Side-chain changes in a minibinder against a putative RNA methylase

The target is a putative RNA methylase from Brachybacterium.

Target sequence: MQRMVPTGPSASTPTSAPARALGPAPEVVLEVLDGCAELAAQEASALGPVRIIGSTEAVVATDDLTGAAALRRSVAAYLCIRIPARRPQELLETSVMRHLGQALQRLQQLRPRSARFTGLRLAAAGAGTPVMERLAQELAAAVDLPVDAEDGDLLVRVRPAARTDGAPRAWEVLARLTTRPLSTRAWRTVDYPGAVNATIAACVMTLMDVSGEDELLDMTCGSGTLLIEQSFLAAPRRAVGVDLAPAAIEAARAHQRAARRKGRIDWIVGDVLTADLPGGFTRIVANPPWGEIHGEHVTNQDLLASLLARADELGAPGCRVGILTHEIRRMHAVLADPACAWTAVDEHRFFQKGHHPRLFRLRRRDEP

Starting binder sequence: DKVKAFLDYIEKEIAKATTKEELLDVEDVLFDVSPKFHAKGLLKPNPKNEKRFNEIVARLEKLIDQ

Computed backbone of the complex, before any changes:
């Protein structure tokens, strides 16, 4: 069952000119993380009408493939070519293969010269079957690429289209628009342990509703993912990132340089609980580290409580706080303490490979 | 398990089929159901299930195209 998502300012109709190169009504399939589908659909609605297909998939009707390749709240984007066919063998027919080949060639032509596709990888139920192996060989030949079943960067998925009772069967050929998933950010030039997933970071910062009027602090910024993703949304009036580890801040500076976004981010090596920081922040975020706290009378719960007390010191009236954490029960315990200045507005769940972090969006308990 | 039960069902339906159209109907059921298992990773991370699935698909292809 599909849900209608309102389109952005250009929701009247798809453009007609680029659609002729890819067919009359091209569609882009979006792979999304569970917990991100609505946010990804909202982002994609600027490109055209969006349907949410399920918890991990949406479809946007658009011929703006450059725009689709720039989406930040999706894991990956695929050009969807739907072929009426009962059996996958029919995709090998000359006219069909010519159509598929033309579509794949245009994707290659849209790639920057430094990031062209170098090998085709076919993914399907039954990828090792004779028909799927023939499809991989024929598609690869059509774009003058080798088949690279393990490491090919032109990922092509082949699947039957979802159908209702009585509808004729169709097959979908899904060609990924980029050599790597969208979630693999080009700016992430340093592999720093514990970095938050950039797609989750884009969603978190969207939910925090940060604008150019905001004063933004990341209390435990690590290698900078939250603040850097915020710079792709809107540059706040002030952005400050604090982390204890000098190596984290080195990575954050390298990532910021690679991202090439306007907007100053002040990176500080220090202990956010005690450092001499300006106050008046209107948005405060943290993805606190998950460390064992030994013999110092500090637990993960004590750390959360201390961060929230510090946020109260540093926050302007009306400040909103976002805590991204796996420590759900500890976070609830901290918020239940009458001494805590903060109360949850809501909790937003994300789901990634056995990691179920939750964003707690907080306001001061005594504010409207 | 659900994948084994489904593949057992498909094999039984192949054995019952006496016409090309009946084999195509079995193949249609395979195509309606298998994407769900594939999307959940129940075929690929399990090499036994993946191998068996591929063998059944190849057998259907041969029987239909003979």
């Amino acid at each position: 069952m599909q849900r209608m998502v309102p389109t952005g300012p250009s929701a009247s109709t798809p453009t007609s000119a680029p659609a002729r190169a890819l067919g009359p009504a091209p569609e882009v399939v979006l792979e999304v993380l569970d917990g991100c589908a609505e946010l990804a659909a909202q982002e994609a609605s600027a490109l055209g009408p969006v349907r949410i297909i399920g918890s991990t998939e949406a479809v946007v009707a658009t011929d703006d493939l450059t725009g689709a390749a720039a989406l930040r709240r999706s894991v990956a984007a695929y050009l969807c070519i739907r072929i009426p066919a009962r059996r996958p063998q029919e995709l090998l027919e000359t006219s069909v293969m010519r159509h598929l080949g033309q579509a794949l060639q245009r994707l290659q032509q849209l790639r920057p010269r430094s990031a062209r596709f170098t090998g085709l990888r076919l993914a399907a139920a039954g990828a090792g079957t004779p028909v799927m192996e023939r499809l991989a060989q024929e598609l690869a030949a059509a774009v003058d690429l080798p088949v690279d079943a393990e490491d090919g960067d032109l990922l092509v998925r082949v699947r039957p289209a979802a159908r209702t009772d009585g509808a004729p069967r169709a097959w979908e050929v899904l060609a990924r628009l980029t050599t790597r998933p969208l979630s693999t950010r080009a700016w992430r030039t340093v592999d720093y342990p514990g970095a938050v997933n950039a797609t989750i970071a884009a969603c978190v910062m969207t939910l925090m509703d940060v604008s150019g009027e905001d004063e933004l602090l990341d209390m435990t910024c690590g290698s900078g993912t939250l603040l850097i993703e915020q710079s792709f949304l809107a540059a706040p009036r002030r952005a400050v990132g604090v982390d204890l580890a000098p190596a984290a801040i080195e990575a954050a500076r390298a990532h910021q340089r690679a991202a090439r976004r306007k907007g100053r981010i002040d990176w500080i090596v220090g202990d956010v609980l005690t450092a001499d920081l300006p106050g008046g922040f209107t948005r405060i975020v943290a993805n606190p580290p998950w460390g064992e706290i030994h013999g110092e009378h500090v637990t993960n719960q004590d750390l959360l409580a201390s961060l929230l007390a510090r946020a109260d010191e540093l926050g302007a009236p009306g400040c909103r706080v976002g805590i991204l954490t796996h420590e759900i029960r500890r976070m609830h315990a901290v918020l239940a303490d009458p001494a805590c200045a903060w109360t949850a507005v809501d909790e937003h769940r994300f789901f990634q490979k056995g990691h179920h972090p939750r964003l707690f969006r907080l306001r001061r308990r005594d504010e409207p | 398990d659900k994948v084994k039960a489904f593949l057992d069902y498909i094999e039984k339906e192949i054995a019952k089929a006496t016409t090309k159209e009946e084999l195509l109907d079995v193949e249609d059921v395979l195509f309606d159901v298998s994407p769900k298992f594939h999307a959940k990773g129940l075929l690929k991370p399990n090499p036994k299930n993946e191998k068996r699935f591929n063998e059944i698909v190849a057998r259907l292809e041969k029987l239909i195209d003979q």

Every structure here is predicted, and every binding outcome is computed from those structures rather than measured.

If N54Y is made in helix 3 of the starting binder, binding is predicted to be far poorer. Asn54 rests against the target's Thr129, whereas Tyr54 lies on its Ala124 and Ala125. The binder shifts, its Asp25 loses a salt bridge to target Arg86, and its Lys44 approaches the like-charged target Arg157. The ring probably does not fit the original arrangement. The starting design remains the current lead.

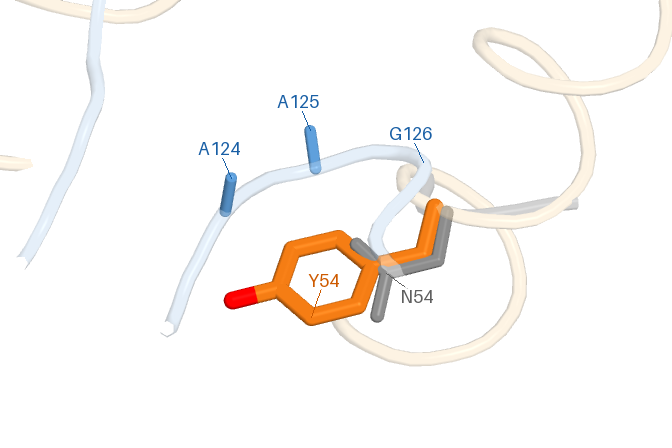
N54Y with the old binder laid onto the new pose, showing the old side chain in gray, the new one in orange, and target Ala124, Ala125 and Gly126 in blue. These views use one predicted model apiece and draw its polar contacts as dashes; the discussion ignores those that don't recur across predictions.

In the H38R mutant, the modelled interaction with the target is weakened. His38, in helix 2, sits against the target's Ala124 and Ala125, but Arg38 finds no lasting partner. A long, charged side chain seems ill suited to this small nonpolar patch, and the change is dropped.

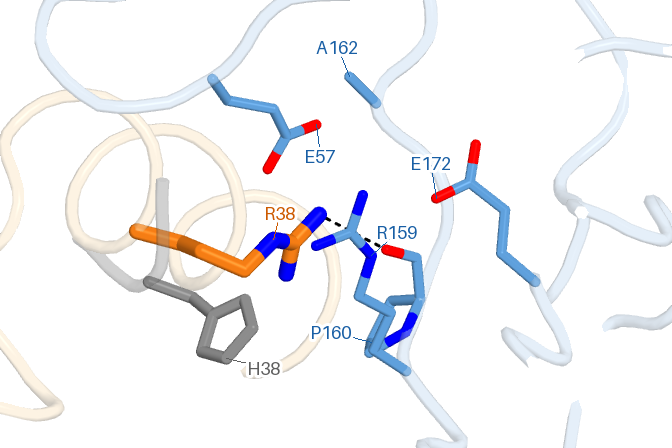
H38R with the old binder laid onto the new pose, showing target Glu57, Arg159, Pro160, Ala162 and Glu172.

According to the prediction, H38I makes the binder no better or worse at holding the target. Ile38 keeps the contact with target Ala125 but not Ala124, while the binder's Lys44 and Asn54 gain hydrogen bonds to the backbone of that loop. Gains and losses may cancel. His38 stays.

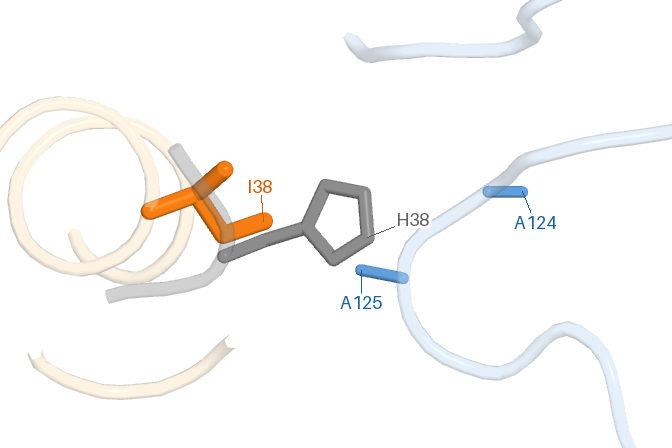
H38I beside target Ala124 and Ala125.

F31A, within the binder's helix 2, is predicted to strongly disfavor binding. Phe31 nestles among the target's Pro88, Pro160, Arg169 and Trp171, whose rings and aliphatic stretches suit an aromatic partner. The mutant cannot be placed reliably on the target, so its contacts are unknown, but a methyl group presumably leaves this space unfilled. Phe31 is retained.

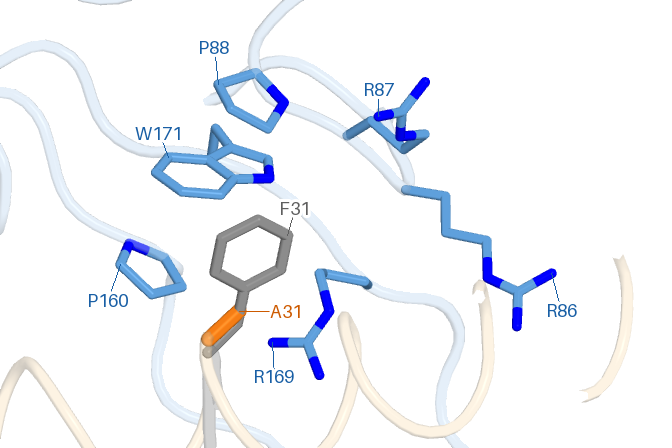
F31A laid onto the earlier design's pose, with target Arg86, Arg87, Pro88, Pro160, Arg169 and Trp171.

In silico, the P35E mutant's affinity improves over the current lead. Pro35 touches only the target's Pro160, while Glu35 also lies along its Arg159. No salt bridge appears, although an acid may suit the basic surroundings, and removing a proline may relax helix 2. The binder's Leu43 also comes to rest on target Ala125. This mutant becomes the current lead.

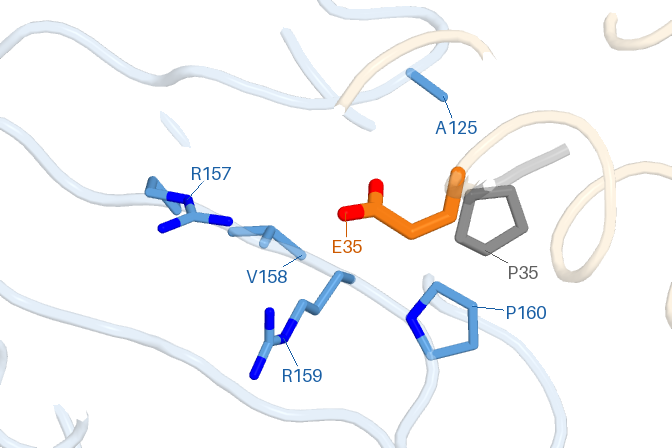
P35E with target Ala125 and Arg157 through Pro160.

When D65E is introduced into the current lead, predicted binding is left essentially unchanged. Asp65, at the end of helix 3, forms a salt bridge with target Arg87, and the longer Glu65 makes no persistent contact. That bridge apparently contributes little. The change is not carried forward.

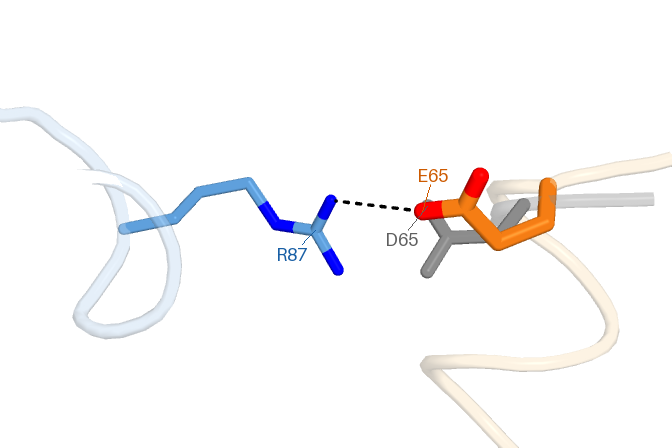
D65E with target Arg87.

If D28N is made, binding is expected to be comparable. Asp28, in helix 2, forms salt bridges with the target's Arg86 and Arg169, while the neutral Asn28 merely leans on Arg169. Other binder acids pair with the same arginines, which may make this charge dispensable. The current lead keeps Asp28.

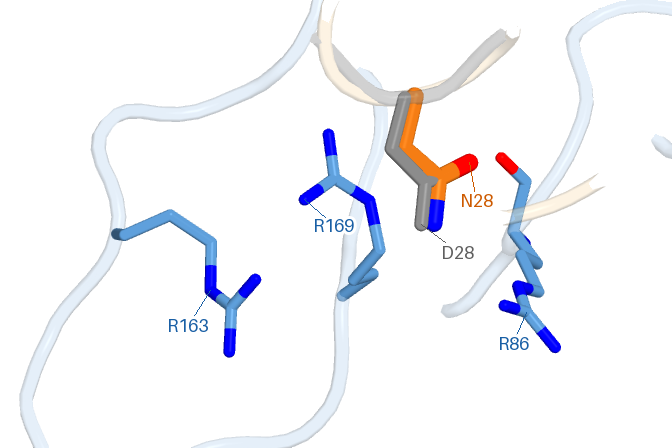
D28N among target Arg86, Arg163 and Arg169.

In the E27M mutant, the computed interaction is weakened. Glu27, also in helix 2, forms a salt bridge with target Arg87. Met27 still touches that arginine but cannot offset its charge, and the binder's Asp28 loses its packing against target Arg169. Charge seems to matter more here than at position 28, and Glu27 stays.

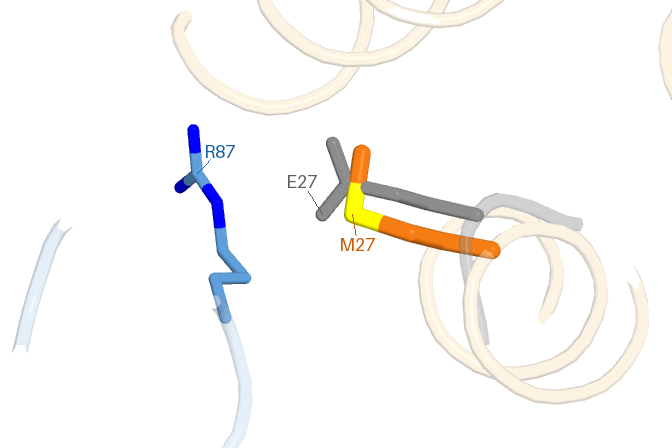
E27M beside target Arg87.

According to the prediction, D65Y makes the binder worse at holding the target. Tyr65 lies against target Arg87 in place of the salt bridge. That arginine now pairs with the binder's Glu61 and parts from its Ile64. Since D65E loses the same bridge harmlessly, the likelier cause is a bulky ring rearranging the neighborhood. The change is set aside.

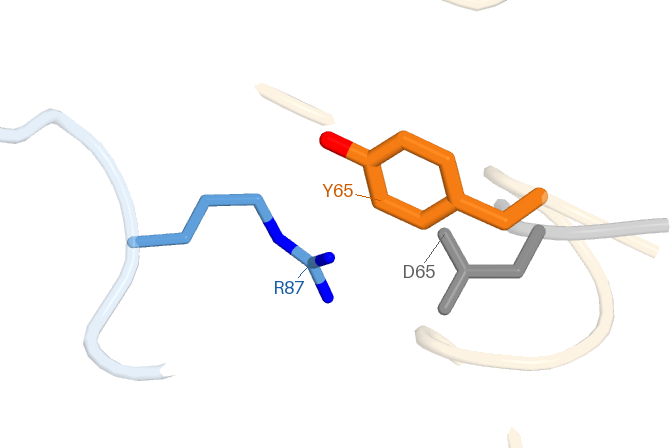
D65Y beside target Arg87.

H38M, within the binding region, has a neutral influence on predicted binding. Met38 covers the target's Ala124 and Ala125 as the histidine does. Taken with isoleucine and arginine, this suggests that the position accepts various uncharged side chains of moderate size. The current lead is unchanged.

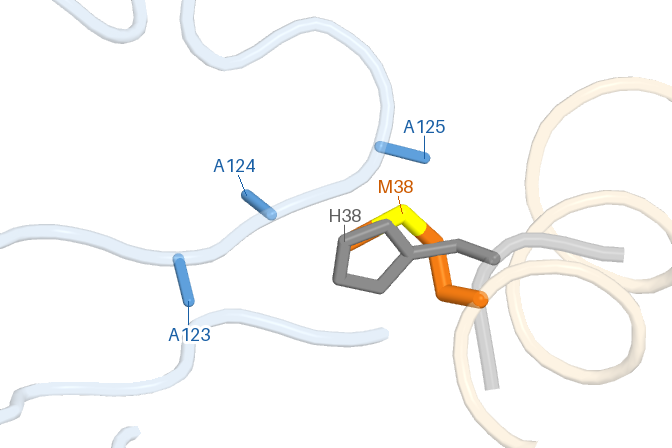
H38M with target Ala123, Ala124 and Ala125.

In silico, the S34F mutant's affinity is on par with the current lead. Serine and phenylalanine alike only graze target Ala125 from helix 2, so the ring adds little. The binder's His38 and Leu43 lose their hold on that loop, and the contacts do not explain why this carries no penalty. The change is not kept.

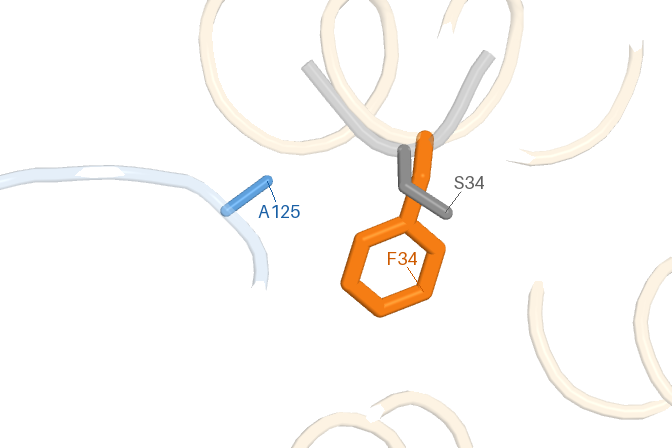
S34F near target Ala125.

When E35I is introduced into the current lead, modelled binding is weakened. Like the earlier proline, Ile35 touches target Pro160 but misses Arg159, which Glu35 reaches. The binder's His38 and Leu43 also leave the target's alanines, but S34F tolerates that, so the loss of glutamate's reach or charge is the more plausible reason. Glu35 stays.

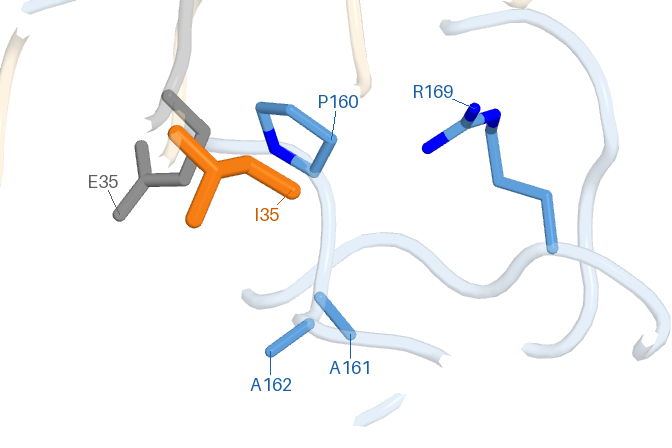
E35I with the old binder laid onto the new pose, showing target Pro160, Ala161, Ala162 and Arg169.

If A58V is made, binding is predicted to be better. Ala58, in helix 3, has no stable contact with the target, whereas Val58 reaches its Pro130. A modestly larger nonpolar side chain probably helps by extending the packed surface. The current lead now carries P35E and A58V.

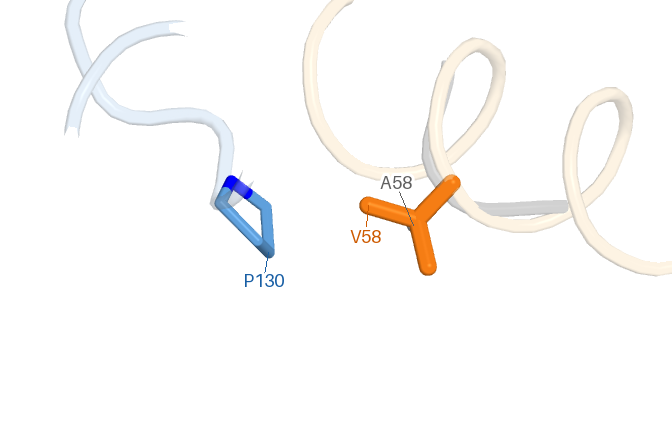
A58V beside target Pro130.

In the S34G mutant, the predicted interaction is strengthened. Gly34, like serine, only brushes target Ala125, and the differences lie elsewhere. The binder's Asp28 gains a backbone hydrogen bond with target Arg169 but loses packing against Arg86, its Val58 moves from target Pro130 to Thr129, and its Glu61 loses a hydrogen bond to target Gln89. Removing the side chain may let the binder settle differently, though these mixed contacts give no clear explanation. The change is kept.

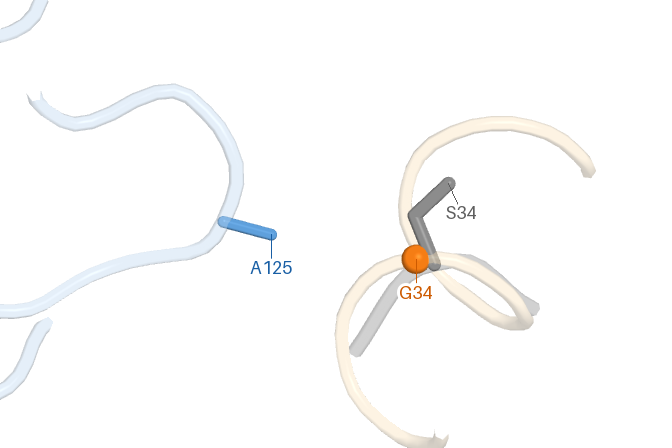
S34G near target Ala125.

The best design overall combines S34G, P35E and A58V. Its interface is modelled with confidence, and it is predicted to bind far better than the start.

Final binder sequence: DKVKAFLDYIEKEIAKATTKEELLDVEDVLFDVGEKFHAKGLLKPNPKNEKRFNEIVVRLEKLIDQ

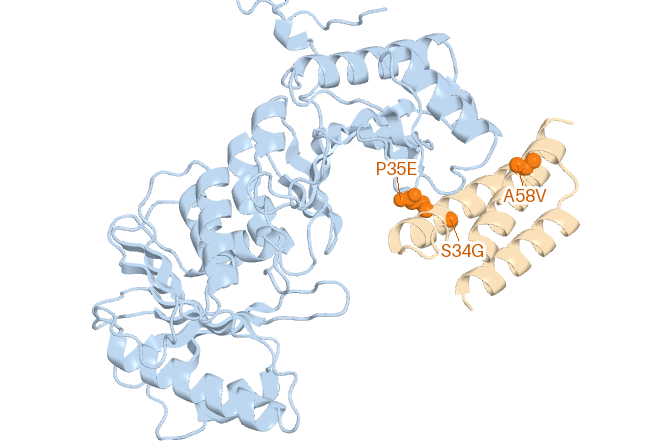
The whole final complex, with the target in pale blue, the binder in pale orange, and the side chains that differ from the start as orange spheres.

The predictions favor a binder with an aromatic anchor flanked by acids. Phe31 appears to be that anchor, resting on the target's Pro88 and Trp171 in the final design. The binder's Glu21, Asp25, Glu27, Asp28, Asp32 and Asp65 meet a basic surface formed by target Arg86, Arg87, Arg163 and Arg169. Among the acids varied, glutamate is preferred at position 27, as it is at 35 beside target Arg159, while the salt bridges from either 28 or 65 can be spared.

Along the target's stretch from Ala124 to Pro130, the predictions favor uncharged binder residues of small to moderate size: glycine at 34, histidine, isoleucine or methionine at 38, asparagine at 54 and valine at 58. They disfavor alanine at 31, methionine at 27, proline or isoleucine at 35, arginine at 38, and a bulky tyrosine at 65 or, especially, 54.